# Shaping a nanobody against a Photobacterium exonuclease domain-containing protein

The target, which may be one domain of the full protein: MKPISLENAVILDTETTGLDSNAEIVEISVIEAATGNVLLDTLVTPVQLIPAEAIAIHGITNRQVSGSPIFPKVFKQLLEIVKGRNVLIYNAAYDMRLISQSMKRYGIDVFPFNTQCVMEWYAEFYDEWNDYHDNYKWQSLTNAARQQGIDISDLKAHRALADCEITRRVVMAVNQQLEAQL

The starting nanobody (VHH): QVQLQESGGGLVQAGGSLRLSCTTSGFTDYDMVFSWFRQAPGEEREFVGAIRWWNGRTYYADSVKGRFTISRDNAKNTFYLQMNSLKTEDTAVYYCAALRPVFLRDGGPPLQAYWGQGTQVTVSS

Predicted structure:
Amino acid sequence: MKPISLENAVILDTETTGLDSNAEIVEISVIEAATGNVLLDTLVTPVQLIPAEAIAIHGITNRQVSGSPIFPKVFKQLLEIVKGRNVLIYNAAYDMRLISQSMKRYGIDVFPFNTQCVMEWYAEFYDEWNDYHDNYKWQSLTNAARQQGIDISDLKAHRALADCEITRRVVMAVNQQLEAQL
Amino acid sequence: QVQLQESGGGLVQAGGSLRLSCTTSGFTDYDMVFSWFRQAPGEEREFVGAIRWWNGRTYYADSVKGRFTISRDNAKNTFYLQMNSLKTEDTAVYYCAALRPVFLRDGGPPLQAYWGQGTQVTVSS
Repeated sequence: MKPISLENAVILDTETTGLDSNAEIVEISVIEAATGNVLLDTLVTPVQLIPAEAIAIHGITNRQVSGSPIFPKVFKQLLEIVKGRNVLIYNAAYDMRLISQSMKRYGIDVFPFNTQCVMEWYAEFYDEWNDYHDNYKWQSLTNAARQQGIDISDLKAHRALADCEITRRVVMAVNQQLEAQL
Repeated sequence: QVQLQESGGGLVQAGGSLRLSCTTSGFTDYDMVFSWFRQAPGEEREFVGAIRWWNGRTYYADSVKGRFTISRDNAKNTFYLQMNSLKTEDTAVYYCAALRPVFLRDGGPPLQAYWGQGTQVTVSS
């Protein structure tokens, strides 16, 4: 397998109201992959209330999102940031589905992002087989960090900005190991 | 199998304090979130506070921030809710829960949650 290039790439992560087809984005963060510089870090006001279990996972409350931009405004910023770049996402299929759901809710035309899933790439590197799905076993982002000896104790896992930086550190650690094998 | 059992509920006067315990049994994943919820009669269950097991960070609902504190004792497999400056509005059944974020493929299973039985807290005026 090949290292992931950090050149001309961004890392994106979201937090949401839930996991189903009605779920909405409540946080989006984007960092530059090579440097870790923050390009976008914002809450998003959902139409629906955030359920208690989602709040328990990410800590974002309904009061905190009150007065934040609505999704269409944030999406305009996101498009300018990702234009012409590779978008690295830990579990890309999930976050892109949530973005598409929010676009559909507001009548925004589908826009294909150029994405790569870090979770699937890492699962192949870690090389544990999942007989049930007949593929490599997926690892949570925090498990991937622990398995690579990355200290994330200073970061708030399951917040979008922190998860972007954790993803970046995982990519760098794995790239270093793959490059050392050459 | 994760099992959770609350204790320490009861009757307390407004302004008083009470400490709830949640004893867990079974193995806990590194990525678990342990949480307290509460439900008053005729209302939806609401989030009270949580602790991330792997780093011990806590966060709270706005209605209890500054009055309630979550702590853990890893040796006893127990986490606590210390409730201070109690108000009559805090009267509810309190539940502890263990939450595991579940990775989804499209249409995958919902968030995996394990619930305790609940303990009544009553705050009298």

The site includes two helical patches. Around target A52–I57 sit the binder's framework F37, F47 and W115, with Y59 from CDR2 and L99 from CDR3. Around target T142 and R146 sit the binder's CDR1 and W54. CDR3 also reaches target L19, Y94, M119 and the W138–S140 loop.

Every structure here is modeled, and every verdict on binding is predicted from those models rather than measured. Numbering is sequential along each chain, and residues are the binder's unless marked as the target's. Each trial mutates the working design, the best so far.

## 1. Y30→I + R105→P

Y30 in CDR1 rests on target R146, and R105 in CDR3 on target H133 and W138. Computed binding goes up, and both mutations are kept.

I30 still meets target R146, while P105 lies against target M119 and W138. Elsewhere, D106 reaches target W138 and L111 reaches target L19. Proline may suit its largely nonpolar surroundings and stiffen the loop, but either mutation could be responsible.

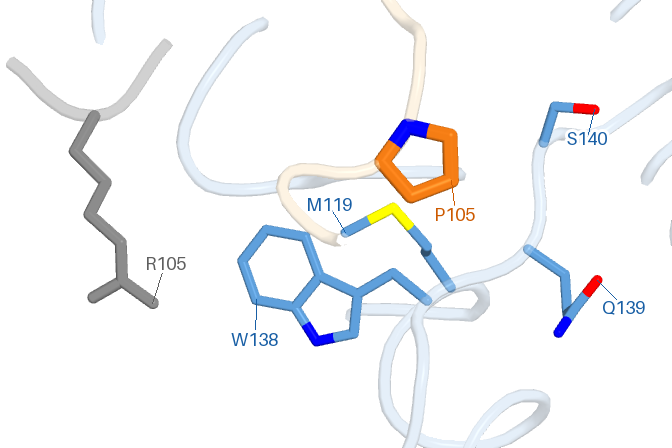
R105→P, with the old side chain (gray) overlaid on the pose of the new (orange), near target M119 and W138 (blue). The close-ups each come from a single predicted structure, whose polar contacts are dashed; some don't hold up in repeat predictions, and the text doesn't count them.

## 2. D31→Q + Y59→S

D31 in CDR1 hydrogen-bonds to target S140 and T142. Y59 hydrogen-bonds to the target backbone at A56 and I57 and covers target A56 and G59. Computed binding drops sharply, so the pair is discarded.

The model cannot place this variant reliably. Serine is probably too short to replace tyrosine, and glutamine changes both aspartate's reach and its charge.

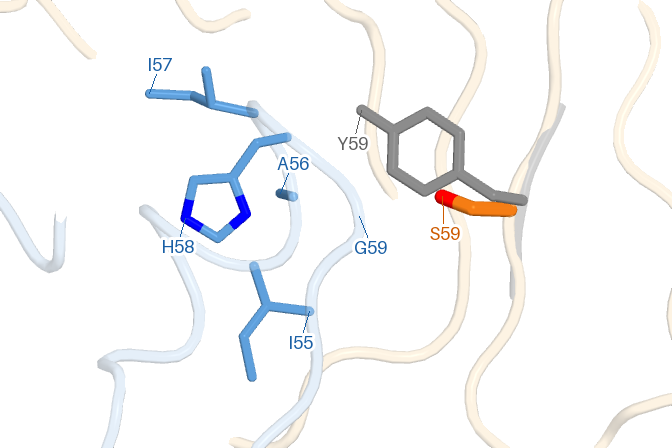
Y59→S overlaid on the earlier pose, beside target I55–G59.

## 3. W54→N + V102→I

W54 in CDR2 lies against target T142 and I152; V102 in CDR3 has no consistent partner. Computed binding goes down, and the working design stands.

N54 only grazes those residues, and I102 remains unengaged. Contacts gained elsewhere do not compensate, suggesting that a small polar amide poorly replaces a broad aromatic face.

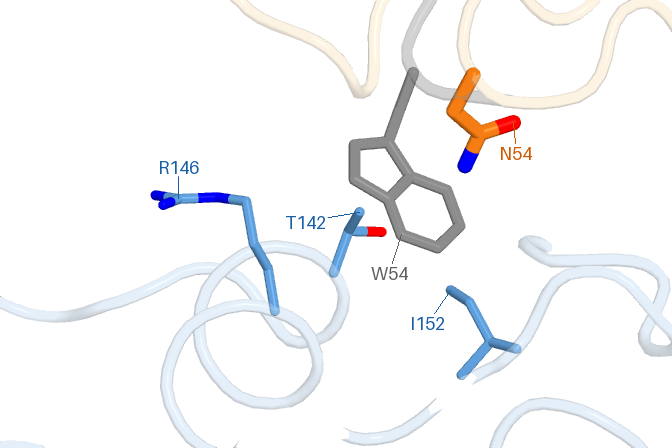
W54→N near target T142, R146 and I152.

## 4. L99→Y + L111→V

In CDR3, L99 touches target E53, A56 and I57, and L111 touches target L19. The result is a steep fall in computed binding, and both leucines stay.

No dependable pose emerges. Tyrosine may crowd the target helix, while valine may lack reach.

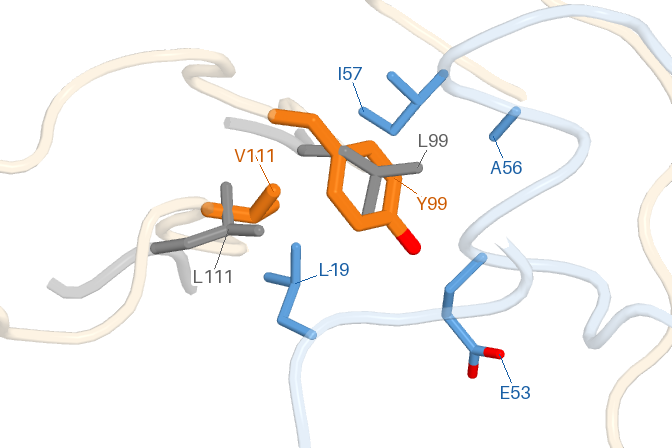
L99→Y + L111→V near target L19, E53, A56 and I57.

## 5. D31→N + S35→M

D31 hydrogen-bonds to target S140 and T142, while S35, also in CDR1, skims target A56. Computed binding goes far down, and neither mutation is kept.

The variant's placement is uncertain. Asparagine preserves aspartate's shape, so the lost charge may matter, but methionine's bulk could equally be the cause.

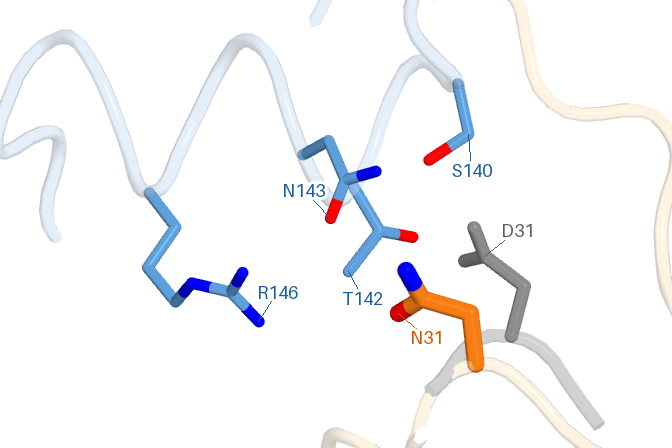
D31→N overlaid on the earlier pose, near target S140 and T142.

## 6. L99→K + F103→H

L99 sits on target E53, A56 and I57; F103 in CDR3 only brushes target N91. With computed binding much lower, the variant is dropped.

There is no trustworthy pose. Lysine could in principle pair with target E53, but burying its charge beside target A56 and I57 may be costly. Histidine also makes position 103 more polar.

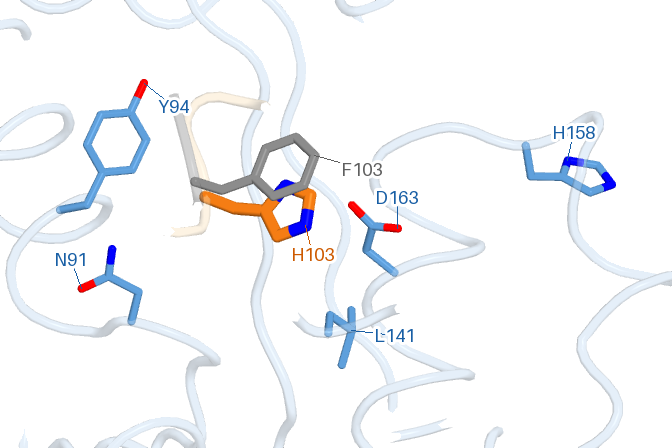
F103→H near target N91, Y94 and H158.

## 7. A50→Y + G107→S

A50 in CDR2 grazes target A56, and G107 in CDR3 skims target N130, H133 and W138. Computed binding falls heavily, leaving the working design unchanged.

The model finds no convincing arrangement. Tyrosine may not fit beside the helix, or the loop may need glycine's flexibility.

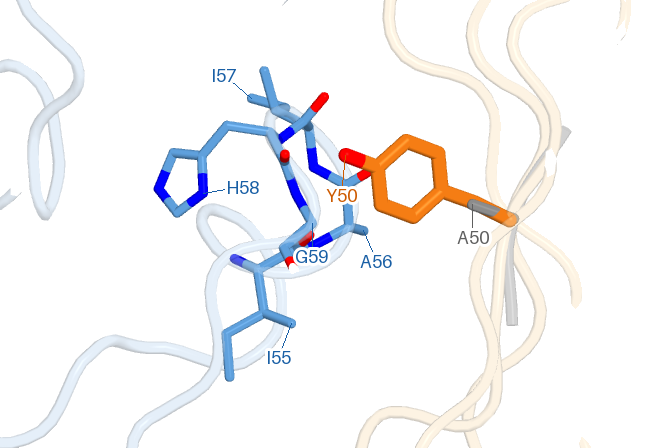
A50→Y overlaid on the earlier pose, beside target I55–G59.

## 8. P101→L + P110→S

Of these CDR3 prolines, P101 touches target I57 and P110 makes no lasting contact. Computed binding rises, and both mutations enter the working design.

L101 spans target L19 and I57, while S110 brushes target L19. D62 gains a hydrogen bond to target T61, although some CDR3 contacts disappear and R57 approaches the similarly charged target K156. Leucine's hydrophobic bridge plausibly helps, but removing prolines may also let the loop resettle.

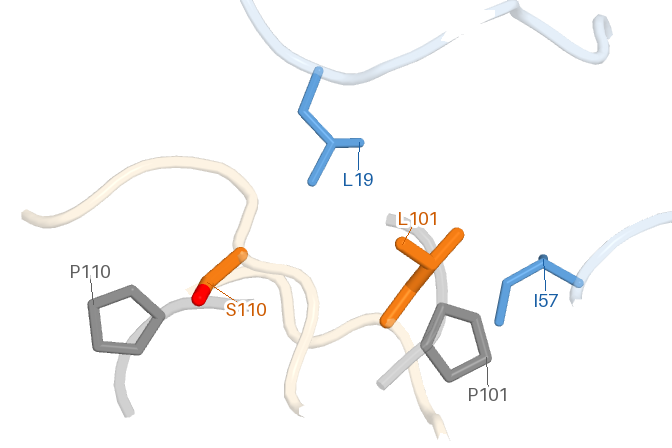
P101→L + P110→S near target L19 and I57.

## 9. D31→T + A50→G

D31 still hydrogen-bonds to target S140 and T142, and A50 lightly meets target A56. Computed binding goes down steeply, and the pair is set aside.

Without a reliable pose, the cause is conjecture: threonine lacks the carboxylate, and glycine may loosen the strand.

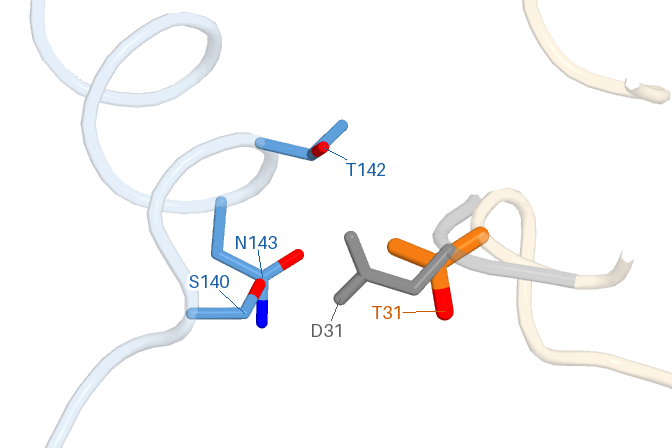
D31→T near target S140, T142 and N143.

## 10. R57→T + L99→F + L111→M

R57 in CDR2 lies against target K156. L99 touches target E53 and A56, and L111 touches target E53 and I57. A large loss of computed binding rules the variant out.

T57 removes the like-charge pairing, F99 adds target I57, and M111 keeps leucine's partners. However, F37, F47 and L101 lose target E53, A52 and I57, respectively. The larger ring may wedge its neighbors off the helix.

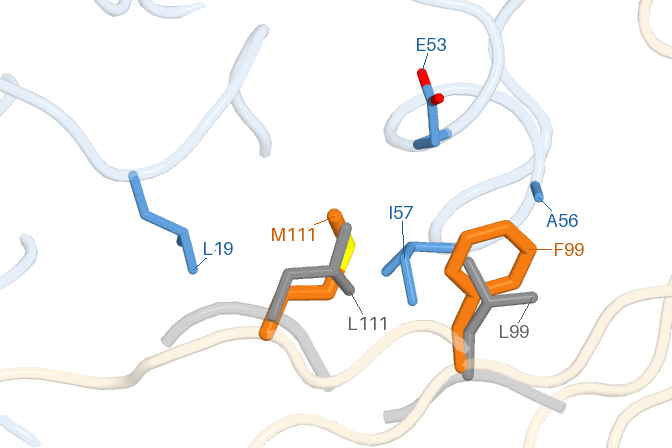
L99→F + L111→M near target L19, E53, A56 and I57.

## 11. I30→P + S35→M + P105→E

I30 contacts target T142 and R146, S35 skims target A56, and P105 rests on target H133 and W138. Computed binding plunges, and nothing carries forward.

No pose is dependable. S35→M has now appeared in two large losses, but proline could also distort CDR1, and glutamate may sit poorly against aromatic rings.

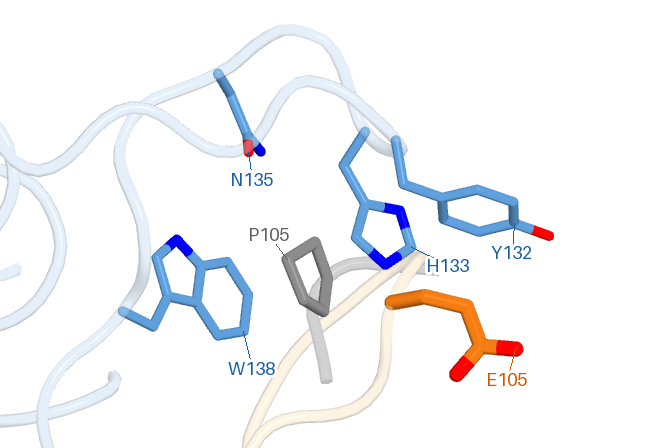
P105→E overlaid on the earlier pose, near target H133 and W138.

## 12. Y59→I + P105→I + L111→H

Y59 hydrogen-bonds to the target backbone at A56 and I57. P105 meets target H133 and W138, and L111 meets target E53 and I57. Computed binding ends up far lower, so the working design holds.

The variant cannot be placed with confidence. Losing tyrosine's hydroxyl is a plausible cause, though inseparable from the other mutations.

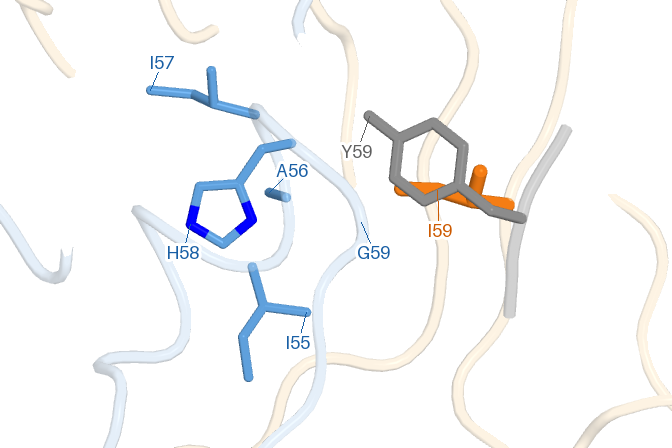
Y59→I beside target I55–G59.

## 13. D31→F + V33→L + L104→F

D31 hydrogen-bonds to target S140 and T142. V33 in CDR1 grazes target A56 and I57, and L104 in CDR3 grazes target W138. Together the mutations send computed binding sharply down and are discarded.

The pose is unresolved. Phenylalanine cannot supply aspartate's hydrogen bonds, and any of these larger side chains might cause crowding.

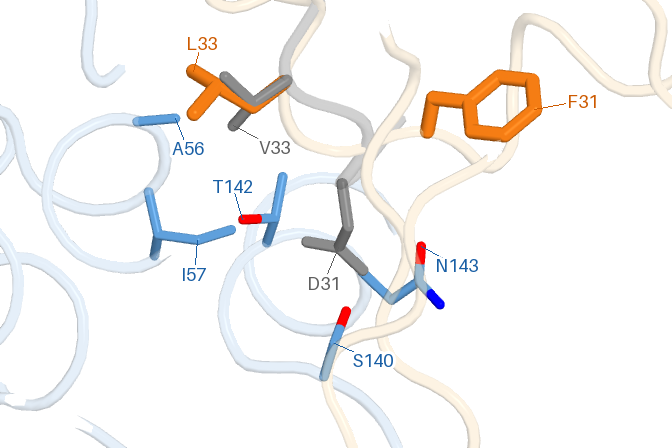
D31→F + V33→L overlaid on the earlier pose, near target A56, I57, S140 and T142.

## 14. A50→M + P105→A

A50 just reaches target A56, while P105 lies on target H133 and W138. Computed binding drops a long way, and both residues are retained.

No reliable contacts explain this. Methionine may overfill a tight space, or alanine may relax a useful bend in CDR3.

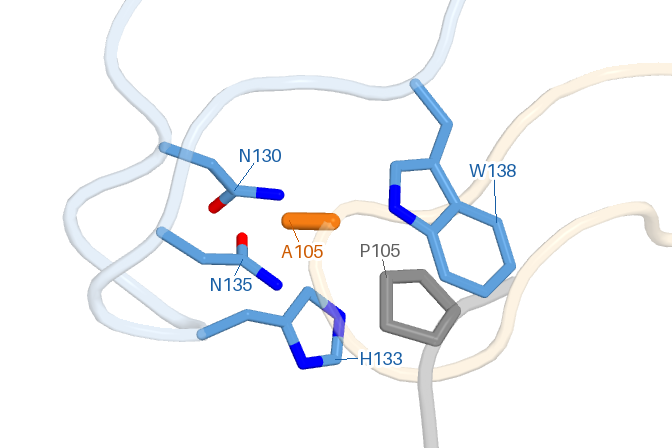
P105→A overlaid on the earlier pose, near target H133 and W138.

## 15. R52→F + Y59→M

R52 in CDR2 hydrogen-bonds to the backbone of target I57 and touches target H158. Y59 bonds to the backbone of target A56 and I57. Computed binding goes down by a wide margin, and the pair is dropped.

The model settles on no clear pose, perhaps because neither replacement can reproduce those hydrogen bonds.

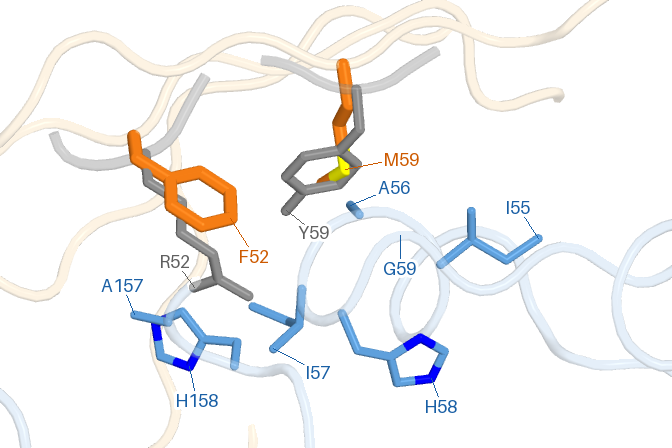
R52→F + Y59→M near target I55–G59, A157 and H158.

## 16. R52→K + W54→F + P109→L

R52 engages target I57 and H158, W54 covers target T142 and I152, and P109 in CDR3 touches target L19 and Y94. Computed binding goes up, and all three mutations are adopted.

K52 only brushes target I57, so arginine's hydrogen bond appears dispensable here. F54 and L109 keep their predecessors' partners. F103 trades target N91 for target M119 and Q139, Y59 adds target H58, and R57 leaves target K156. Better packing and less repulsion may both contribute, with no single mutation isolated.

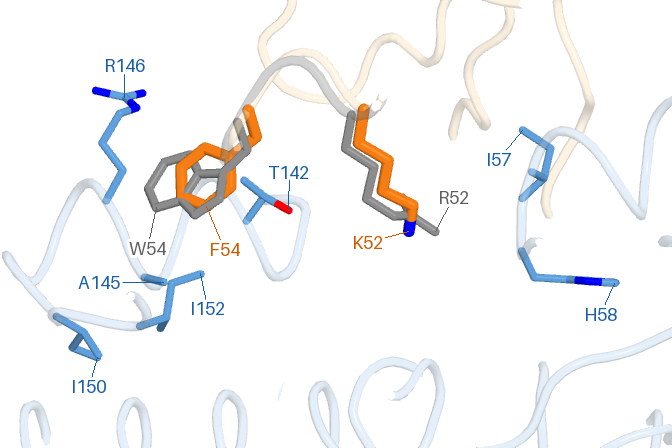
R52→K + W54→F near target I57, T142 and I152.

## 17. M32→Y + F103→I

M32 in CDR1 has no stable contact, while F103 lies across target M119, W138, Q139 and S140. Computed binding is essentially unchanged, and the working design stays.

Y32 remains unengaged. I103 loses target Q139, but the backbones of L104 and P105 gain hydrogen bonds to target W138, possibly offsetting the smaller side chain.

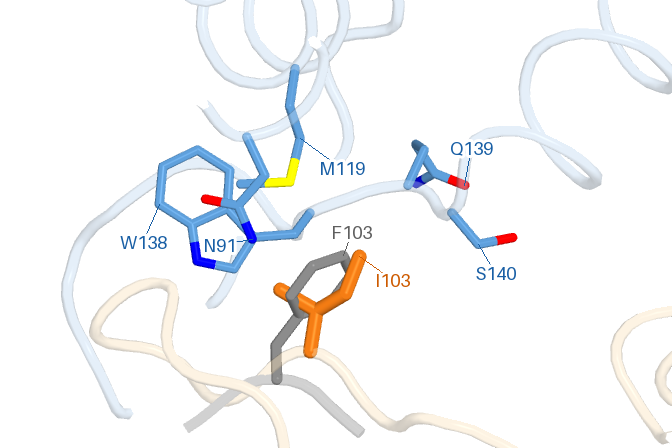
F103→I near target M119 and W138–S140.

## The final design and what the target wants

The best design carries Y30→I + R52→K + W54→F + P101→L + R105→P + P109→L + P110→S. Its computed binding is far above the start's, and its interface is confidently modeled.

Final sequence: QVQLQESGGGLVQAGGSLRLSCTTSGFTDIDMVFSWFRQAPGEEREFVGAIKWFNGRTYYADSVKGRFTISRDNAKNTFYLQMNSLKTEDTAVYYCAALRLVFLPDGGLSLQAYWGQGTQVTVSS

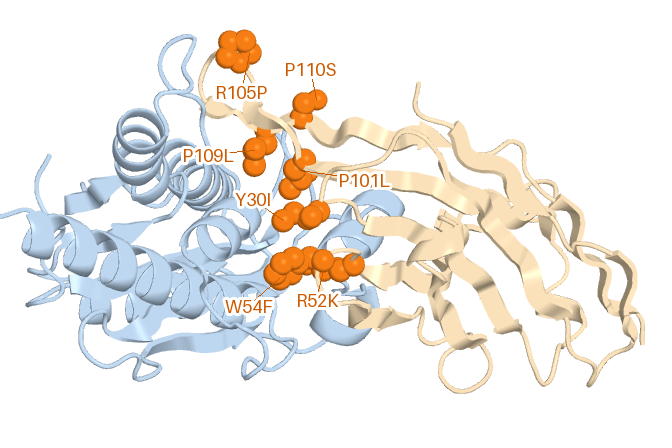
The final complex, with the target pale blue, the binder pale orange and side chains that differ from the start as orange spheres.

At the target's A52–I57 helix, the predictions favor a close hydrophobic fit from aromatic F37, F47 and W115 and leucines at 99, 101 and 111. Beside these, Y59 hydrogen-bonds to the target backbone and D62 forms a salt bridge with target R63.

Around target T142, they favor D31 for hydrogen bonding, a nonpolar I30 and an aromatic at 54. In CDR3, they favor leucine at 109 against target L19 and Y94, and a hydrophobic residue at 103, either phenylalanine or isoleucine, against target M119 and W138.

The predictions disfavor replacing D31, Y59 or P105, adding bulk at 35 or 50, placing a ring or charge at 99, and putting a small polar residue at 54. Because every trial combines mutations, each preference is an inference from the overall pattern.